# Designing a minibinder for a Nudix hydrolase

A tryptophan, carried on a helix beside the edge of a β-sheet, was the landmark of this site on a MutT/nudix family hydrolase from Paraburkholderia. The structures and binding outcomes here were predictions, with no measurements behind them.

Target sequence: MLFGGGAPEPTATRFASIPARNTMKDRSTVICIRDRRILLVARTRLSWPLRWSLPGGTVKLAESPVEAAVRELREETSIEQSRLDYLFQFGGLAKRHHVFAANLALDVSPKPCNEISRCDWFSPAEIAALPASIPTRSIVELFLTWHGAKVMQGDPSL

Starting binder, 93 residues: MRRRRIRIQLSTGSSITVEMDLPEDFREKGRFYLVFKNDDGNKFVFYLRREQIEAETLEDLLDEYKRRFEDEFREVLGDDIDFVFAQMKEAVR

The two are predicted to dock like this:
Amino acid sequence: MLFGGGAPEPTATRFASIPARNTMKDRSTVICIRDRRILLVARTRLSWPLRWSLPGGTVKLAESPVEAAVRELREETSIEQSRLDYLFQFGGLAKRHHVFAANLALDVSPKPCNEISRCDWFSPAEIAALPASIPTRSIVELFLTWHGAKVMQGDPSL
Amino acid sequence: MRRRRIRIQLSTGSSITVEMDLPEDFREKGRFYLVFKNDDGNKFVFYLRREQIEAETLEDLLDEYKRRFEDEFREVLGDDIDFVFAQMKEAVR
Repeated sequence: MLFGGGAPEPTATRFASIPARNTMKDRSTVICIRDRRILLVARTRLSWPLRWSLPGGTVKLAESPVEAAVRELREETSIEQSRLDYLFQFGGLAKRHHVFAANLALDVSPKPCNEISRCDWFSPAEIAALPASIPTRSIVELFLTWHGAKVMQGDPSL
Repeated sequence: MRRRRIRIQLSTGSSITVEMDLPEDFREKGRFYLVFKNDDGNKFVFYLRREQIEAETLEDLLDEYKRRFEDEFREVLGDDIDFVFAQMKEAVR
């Protein structure tokens, strides 16, 4: 209902599994939603202002996009979430993002892990003003366009 | 020009919806998008940044997309890729 589930990636045919990915990297990216806010991470950098991005990372050779999404979310934020909804693909020339989403319970408390220095929750209005990576900004804008009104409104009937 | 949206019947009997968010002025900066949506509701977004674009017309830009993402478009469109891009070029006239 809220998020339509589909295959993480369309599969053309079994013969289409021949790799043609040497010049483009597949990444999995996760939109975690809690209390009308979206989880962003800031990666450790040597200098200059933090730049926020969605959790995610490169899909490994022997790994499906959904497996990478679950793994990266755990590795970056300590969140254990095996059920992710596939939303869409977002492709540039160098990288193709497989975008997943999950609604998380209020008691989920992310912890920055590995190369992540910070995790925090942001409303759509806050994200518009953040120093966010360009793929993150585009992906969040598309997500809000297609899914945001129902999901991000919460339950106003009280 | 803003977003344009067309629906195209494919040779398989299914359809594809194409949304095109492309420049009105080729001096504009930013990202420009093609969005394909199949009958299952799966969406496939392809973007180019202005600095990556060599085209100076919308039809040439669509040709540039087709060339640079050919493998990915074949995953989405199969054998209908030439037909779909022909329809998209008509829509930007």

Binder K43, V45 and Y47 formed backbone hydrogen bonds along target Q89 and G91, joining the two sheets. Binder V35, K43 and V45 lay against the target's tryptophan, W146. Each binder mutant was made from, and compared with, the incumbent, the best design so far.

## The binder's sheet and neighboring helix

The first mutant combined R to W at position 31, Y to V at 33, R to D at 68 and F to I at 69. Binder R31 and Y33 had hydrogen-bonded to target S138 and touched target I134 and F90, respectively. Binder R68 and F69 had both met target L93. The verdict: likely a far poorer binder than the incumbent. No reliable binding geometry emerged, and no single mutation could be blamed.

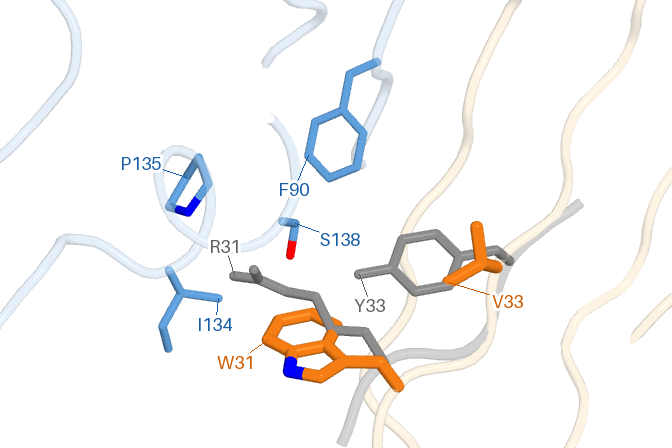
R to W at 31 and Y to V at 33, overlaid on the earlier pose near target F90, I134 and S138, with old side chains gray, new ones orange and target residues blue. Each close-up shows one of several predicted models, with close polar atoms joined by dashes; the discussion ignores those that don't recur across predictions.

F to T at position 46 came with Y to S at 47. Binder F46 had grazed target G91, while Y47 had covered target F90, G91 and G92. The pair amounted to a large predicted downgrade to binding. The binder could not be placed with confidence, perhaps because small polar side chains could not replace the rings' packing.

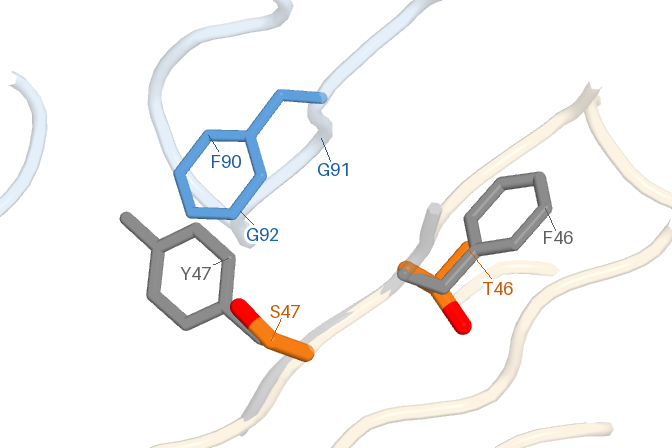
Y to S at 47 and F to T at 46, overlaid on the earlier pose near target F90, G91 and G92.

R to E at position 74 reversed a helix charge that had no lasting target contact. It may have rendered the binder far less potent in predicted binding. The pose became uncertain, which the contacts did not explain.

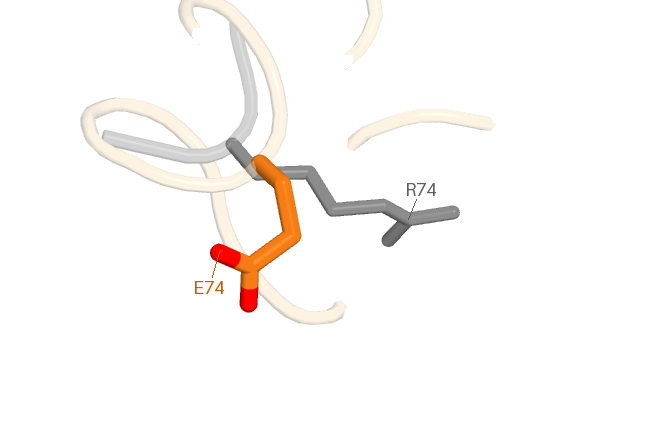
R to E at 74, overlaid on the earlier pose, with no target residue nearby.

Next came R to L at position 31, Y to L at 33, F to E at 44 and Q to L at 52. The first two had hydrogen-bonded to target S138, and the others had touched target Q89 and L93, respectively. As far as predicted binding went, the set was strongly detrimental. No dependable pose remained, possibly in part because leucine side chains cannot hydrogen-bond.

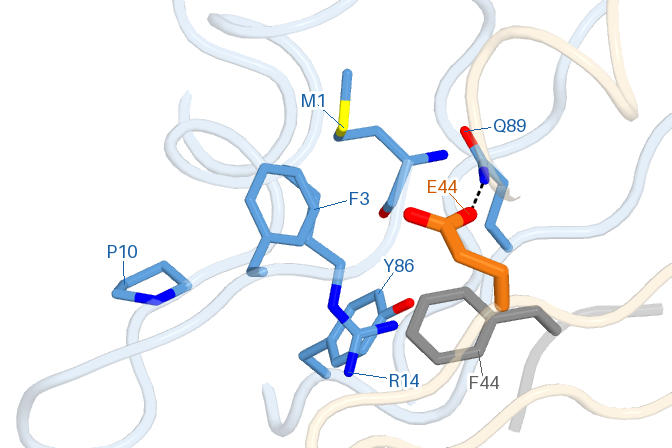
F to E at 44, with target residues including R14, Y86 and Q89.

Another mutant carried Y to H at position 33, F to Y at 46, L to F at 48 and E to L at 72. The first three had touched target F90, G91 (lightly) and L93, respectively, and binder E72 had salt-bridged target R21. Probably, these left the modelled binder holding far less tightly. Its placement was unresolved, and the mutations' effects could not be separated.

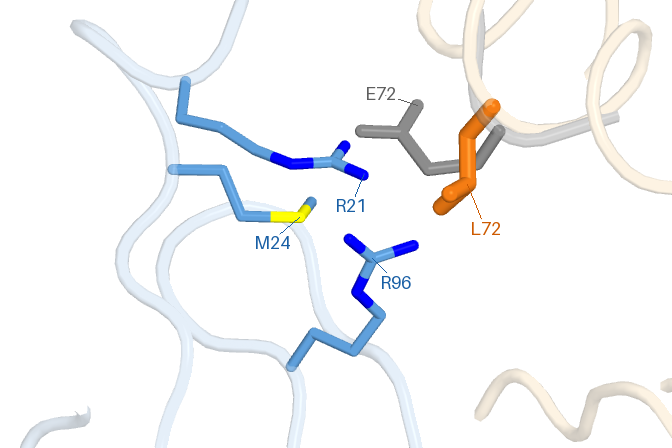
E to L at 72, overlaid on the earlier pose near target R21, M24 and R96.

R to K at position 31 shortened the side chain that had reached target I134 and S138. The prediction: likely on par with the incumbent, which stayed. In a shifted pose, lysine only brushed target S138, suggesting that arginine's contacts were dispensable.

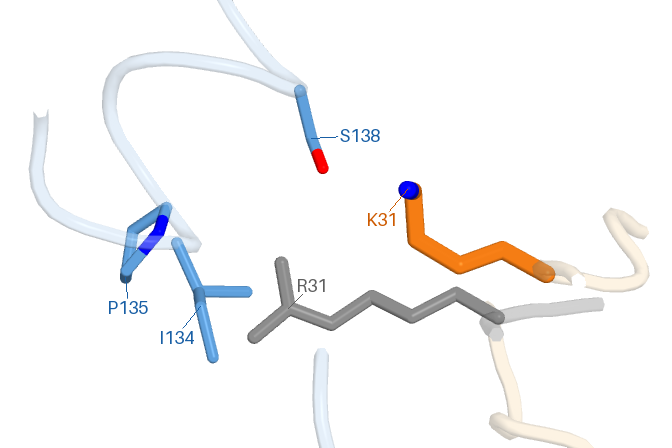
R to K at 31, beside target I134, P135 and S138.

Y to V at position 33 was combined with V to F at 35, Q to M at 52 and D to M at 71. The first three had rested on target F90, W146 and L93, respectively; the last had no regular partner. This was a steep downgrade to computed binding. No trustworthy pose was found, and loss of the tyrosine was one plausible cause.

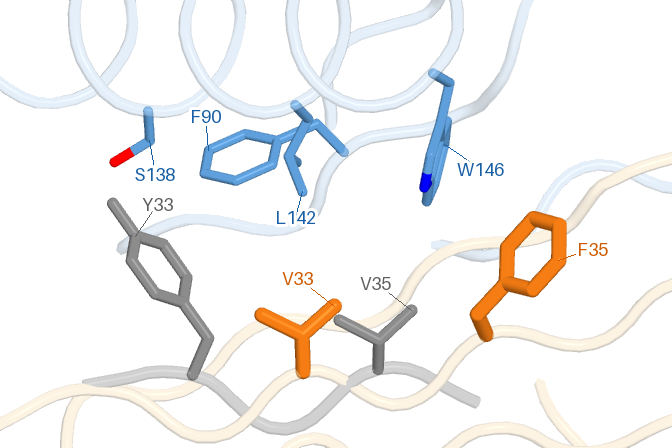
Y to V at 33 and V to F at 35, among target F90, S138, L142 and W146.

## Around the target's strand and adjoining loop

D to E at position 40 accompanied E to K at 75. Binder D40 had no stable contact, while E75 had salt-bridged target R96 but sat near the like charge of target E9. The pair may have made the binder more potent in predicted binding, and it became the incumbent. Binder E40 stayed free, K75 lay near target R96, and binder E72 took over the bridge. Binder Y33 also gained target L142. Relief of the acidic repulsion may have outweighed the new basic one.

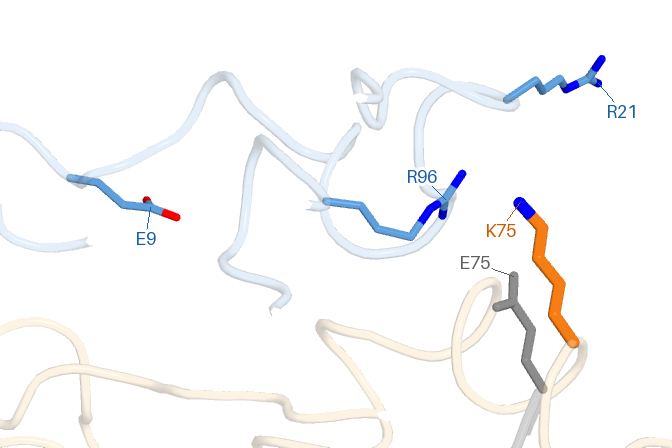
E to K at 75, with target E9, R21 and R96.

The next mutations were L to Y at position 48, R to E at 68, F to L at 69 and D to T at 71. The first three had clustered on target L93, while the fourth was unengaged. For expected binding, the combination was detrimental. The pose moved, and of these residues only L69 kept a contact, with target G92. Uncovering the hydrophobic target L93 was a likely cost.

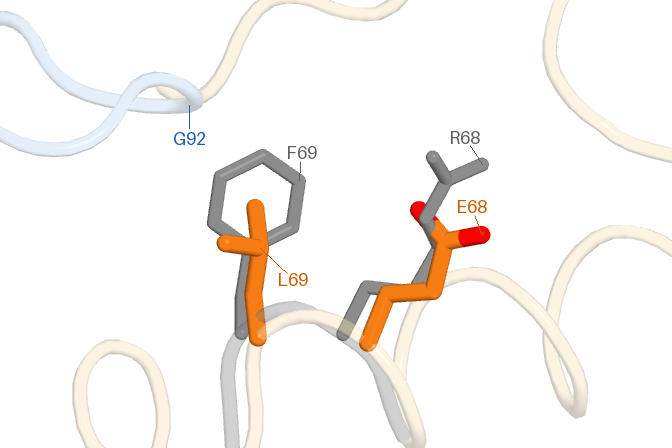
F to L at 69 and R to E at 68 near target G92, with the old binder overlaid on the new pose.

N to R at position 42 was paired with R to L at 68. The old residues had skimmed target Y86 and leaned on target L93, respectively. Probably, the pair left the modelled binder holding more tightly, and both were kept. Binder R42 lay against target Y86 and hydrogen-bonded to it, while binder L68 stayed on target L93. Either arginine's longer reach or the leucine pairing could have helped.

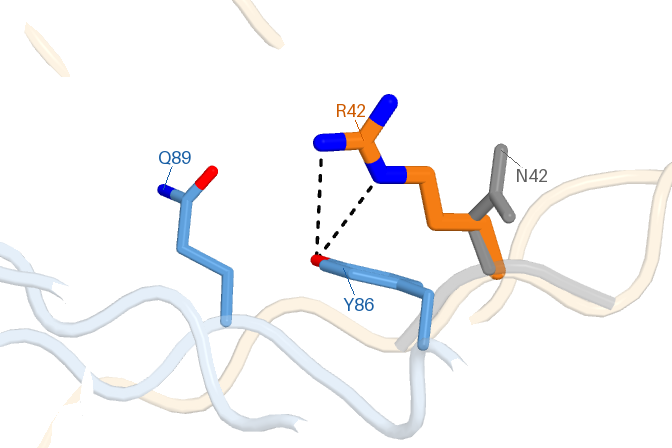
N to R at 42, beside target Y86 and Q89.

L to V at position 68 came with E to R at 72. Binder L68 had touched target L93, and E72 had touched target M24 and bridged to target R96. The prediction: likely a poorer binder than the incumbent. Both packing contacts survived, and binder R72 hydrogen-bonded to the backbone of target G92. However, a further positive charge beside target R96 may have cost more than that bond returned.

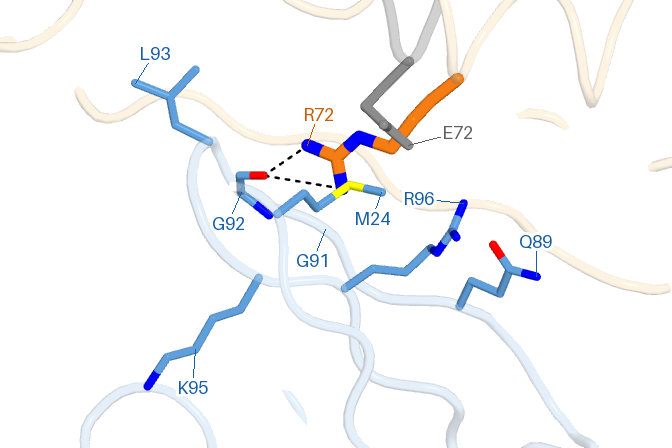
E to R at 72, with target residues including M24, G92 and R96.

## Along the target's helices

D to Y at position 21 altered a strand residue with no persistent target contact. It counted as a predicted upgrade to binding and was carried forward. The tyrosine both lay against target W146 and hydrogen-bonded to it, and binder Y33 gained a hydrogen bond to target E141. A ring bearing a hydroxyl plausibly suited tryptophan, which offers a broad face and a polar NH.

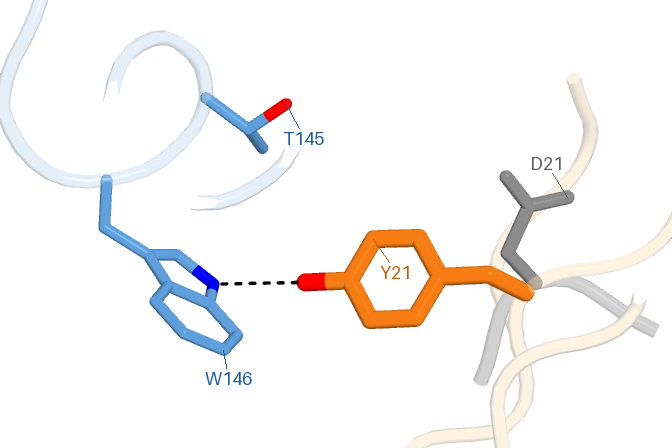
D to Y at 21, beside target T145 and W146.

E to L at position 70 replaced a helix residue that had not engaged the target. It may have left the binder equally potent in computed binding, and it was not adopted. Leucine found no partner either.

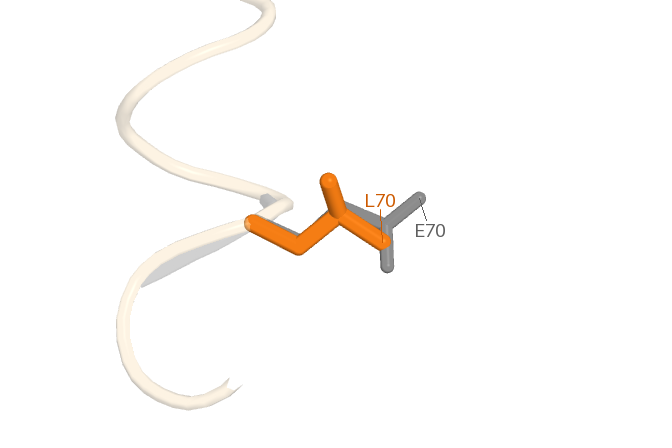
E to L at 70, with no target residue nearby.

R to V at position 31 joined Q to E at 52, E to I at 72 and V to F at 84. Binder R31 had by then reached target R137, S138 and E141, and Q52 had grazed target L93. Binder E72 had met target M24 and R96, while V84 had no steady partner. As far as predicted binding went, the set was beneficial, and it became the incumbent.

Binder V31 and E52 made only glancing contacts, F84 made no lasting one, and I72 rested on target R21. The pose shifted, bringing binder M1, S14 and I16 to target E141, T11 and F15, respectively. The gain may have come from this reseating, though no mutation could be credited alone.

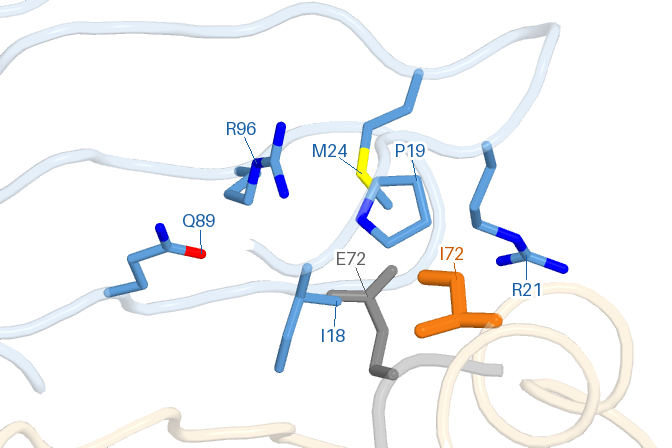
E to I at 72, with target residues including R21, M24 and R96.

L to Y at position 68 accompanied V to I at 76. Binder L68 had made a backbone hydrogen bond to target R21, and V76 had nestled against target F15 and I18. Probably, the pair left the modelled binder holding less tightly. Those contacts persisted and binder Y68 reached target L93, but binder S14, F36 and D39 lost target T11, F15 and A12, respectively. The added bulk may have disturbed the fit.

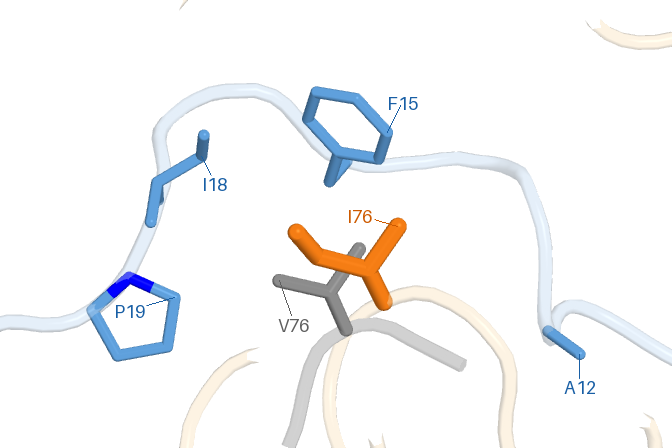
V to I at 76, among target A12, F15, I18 and P19.

S to I at position 15 changed a residue that had brushed target T11. The prediction: likely on par with the incumbent, which remained. Isoleucine made no consistent contact, and binder S14 lost its hydrogen bond to target T11, suggesting that this bond mattered little.

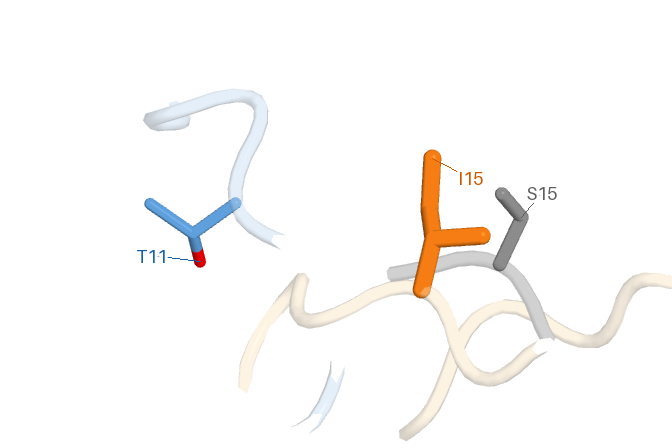
S to I at 15, near target T11.

Y to I at position 33 came with F to Y at 44, R to K at 74 and M to L at 88. Binder Y33 had lain against target F90 and L142 and hydrogen-bonded to target S138 and E141. Binder F44 had touched target F15, I18 and Q89; the others had no steady partners. This was a large downgrade to expected binding. Binder I33 kept the hydrophobic contacts without the hydrogen bonds, Y44 moved to target A16 and S17, and binder Y21 stopped packing against target W146. Removing one hydroxyl or adding another at a nonpolar patch could each have contributed.

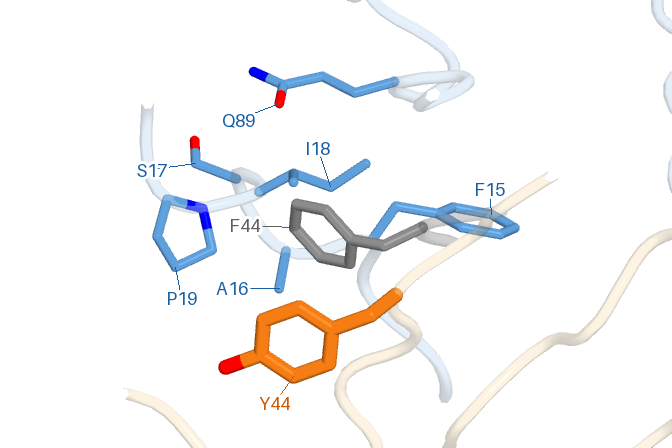
F to Y at 44, with target residues including F15, A16, S17 and I18.

D to E at position 39 lengthened a loop residue that had touched target A12. It may have left the binder just as potent in predicted binding, and it was not kept. Glutamate preserved both the charge and the contact.

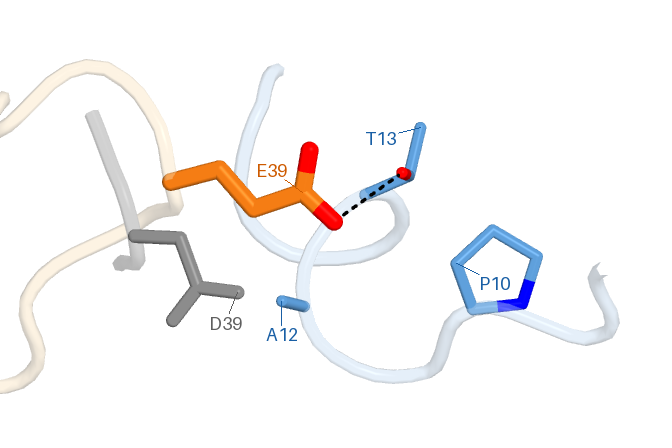
D to E at 39, near target P10, A12 and T13.

## The whole interface

The best design carried Y21, V31, E40, R42, E52, L68, I72, K75 and F84. It was predicted to bind far better than the start, with a confidently modelled interface.

Final sequence: MRRRRIRIQLSTGSSITVEMYLPEDFREKGVFYLVFKNDEGRKFVFYLRREEIEAETLEDLLDEYKRLFEDIFRKVLGDDIDFFFAQMKEAVR

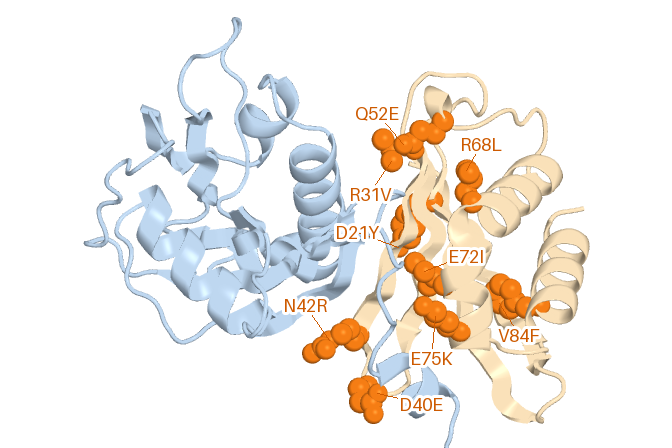
The final complex, with the target pale blue, the binder pale orange and side chains that differ from the start as orange spheres.

The predictions favored a binder strand paired with target Q89 and G91 through positions 43, 45 and 47, with valine at 45 and tyrosine at 47 covering target F90. They favored tyrosine at binder position 21 for target W146, the only gain traced to a single mutation. Tyrosine at 33 supplied both packing and hydrogen bonds, and every mutant lacking it fared far worse, although it was never changed alone.

Around that core, the favored design placed nonpolar F44 and V76 on target F15 and I18, binder L48 and F69 on target L93, and binder R42 on target Y86. Binder positions 15, 31, 39 and 70 tolerated some change. The predictions argued against glutamate at 74 and, on the weaker evidence of combined mutations, against small polar residues at 46 and 47, a positive charge at 72, and extra bulk at 68 and 76.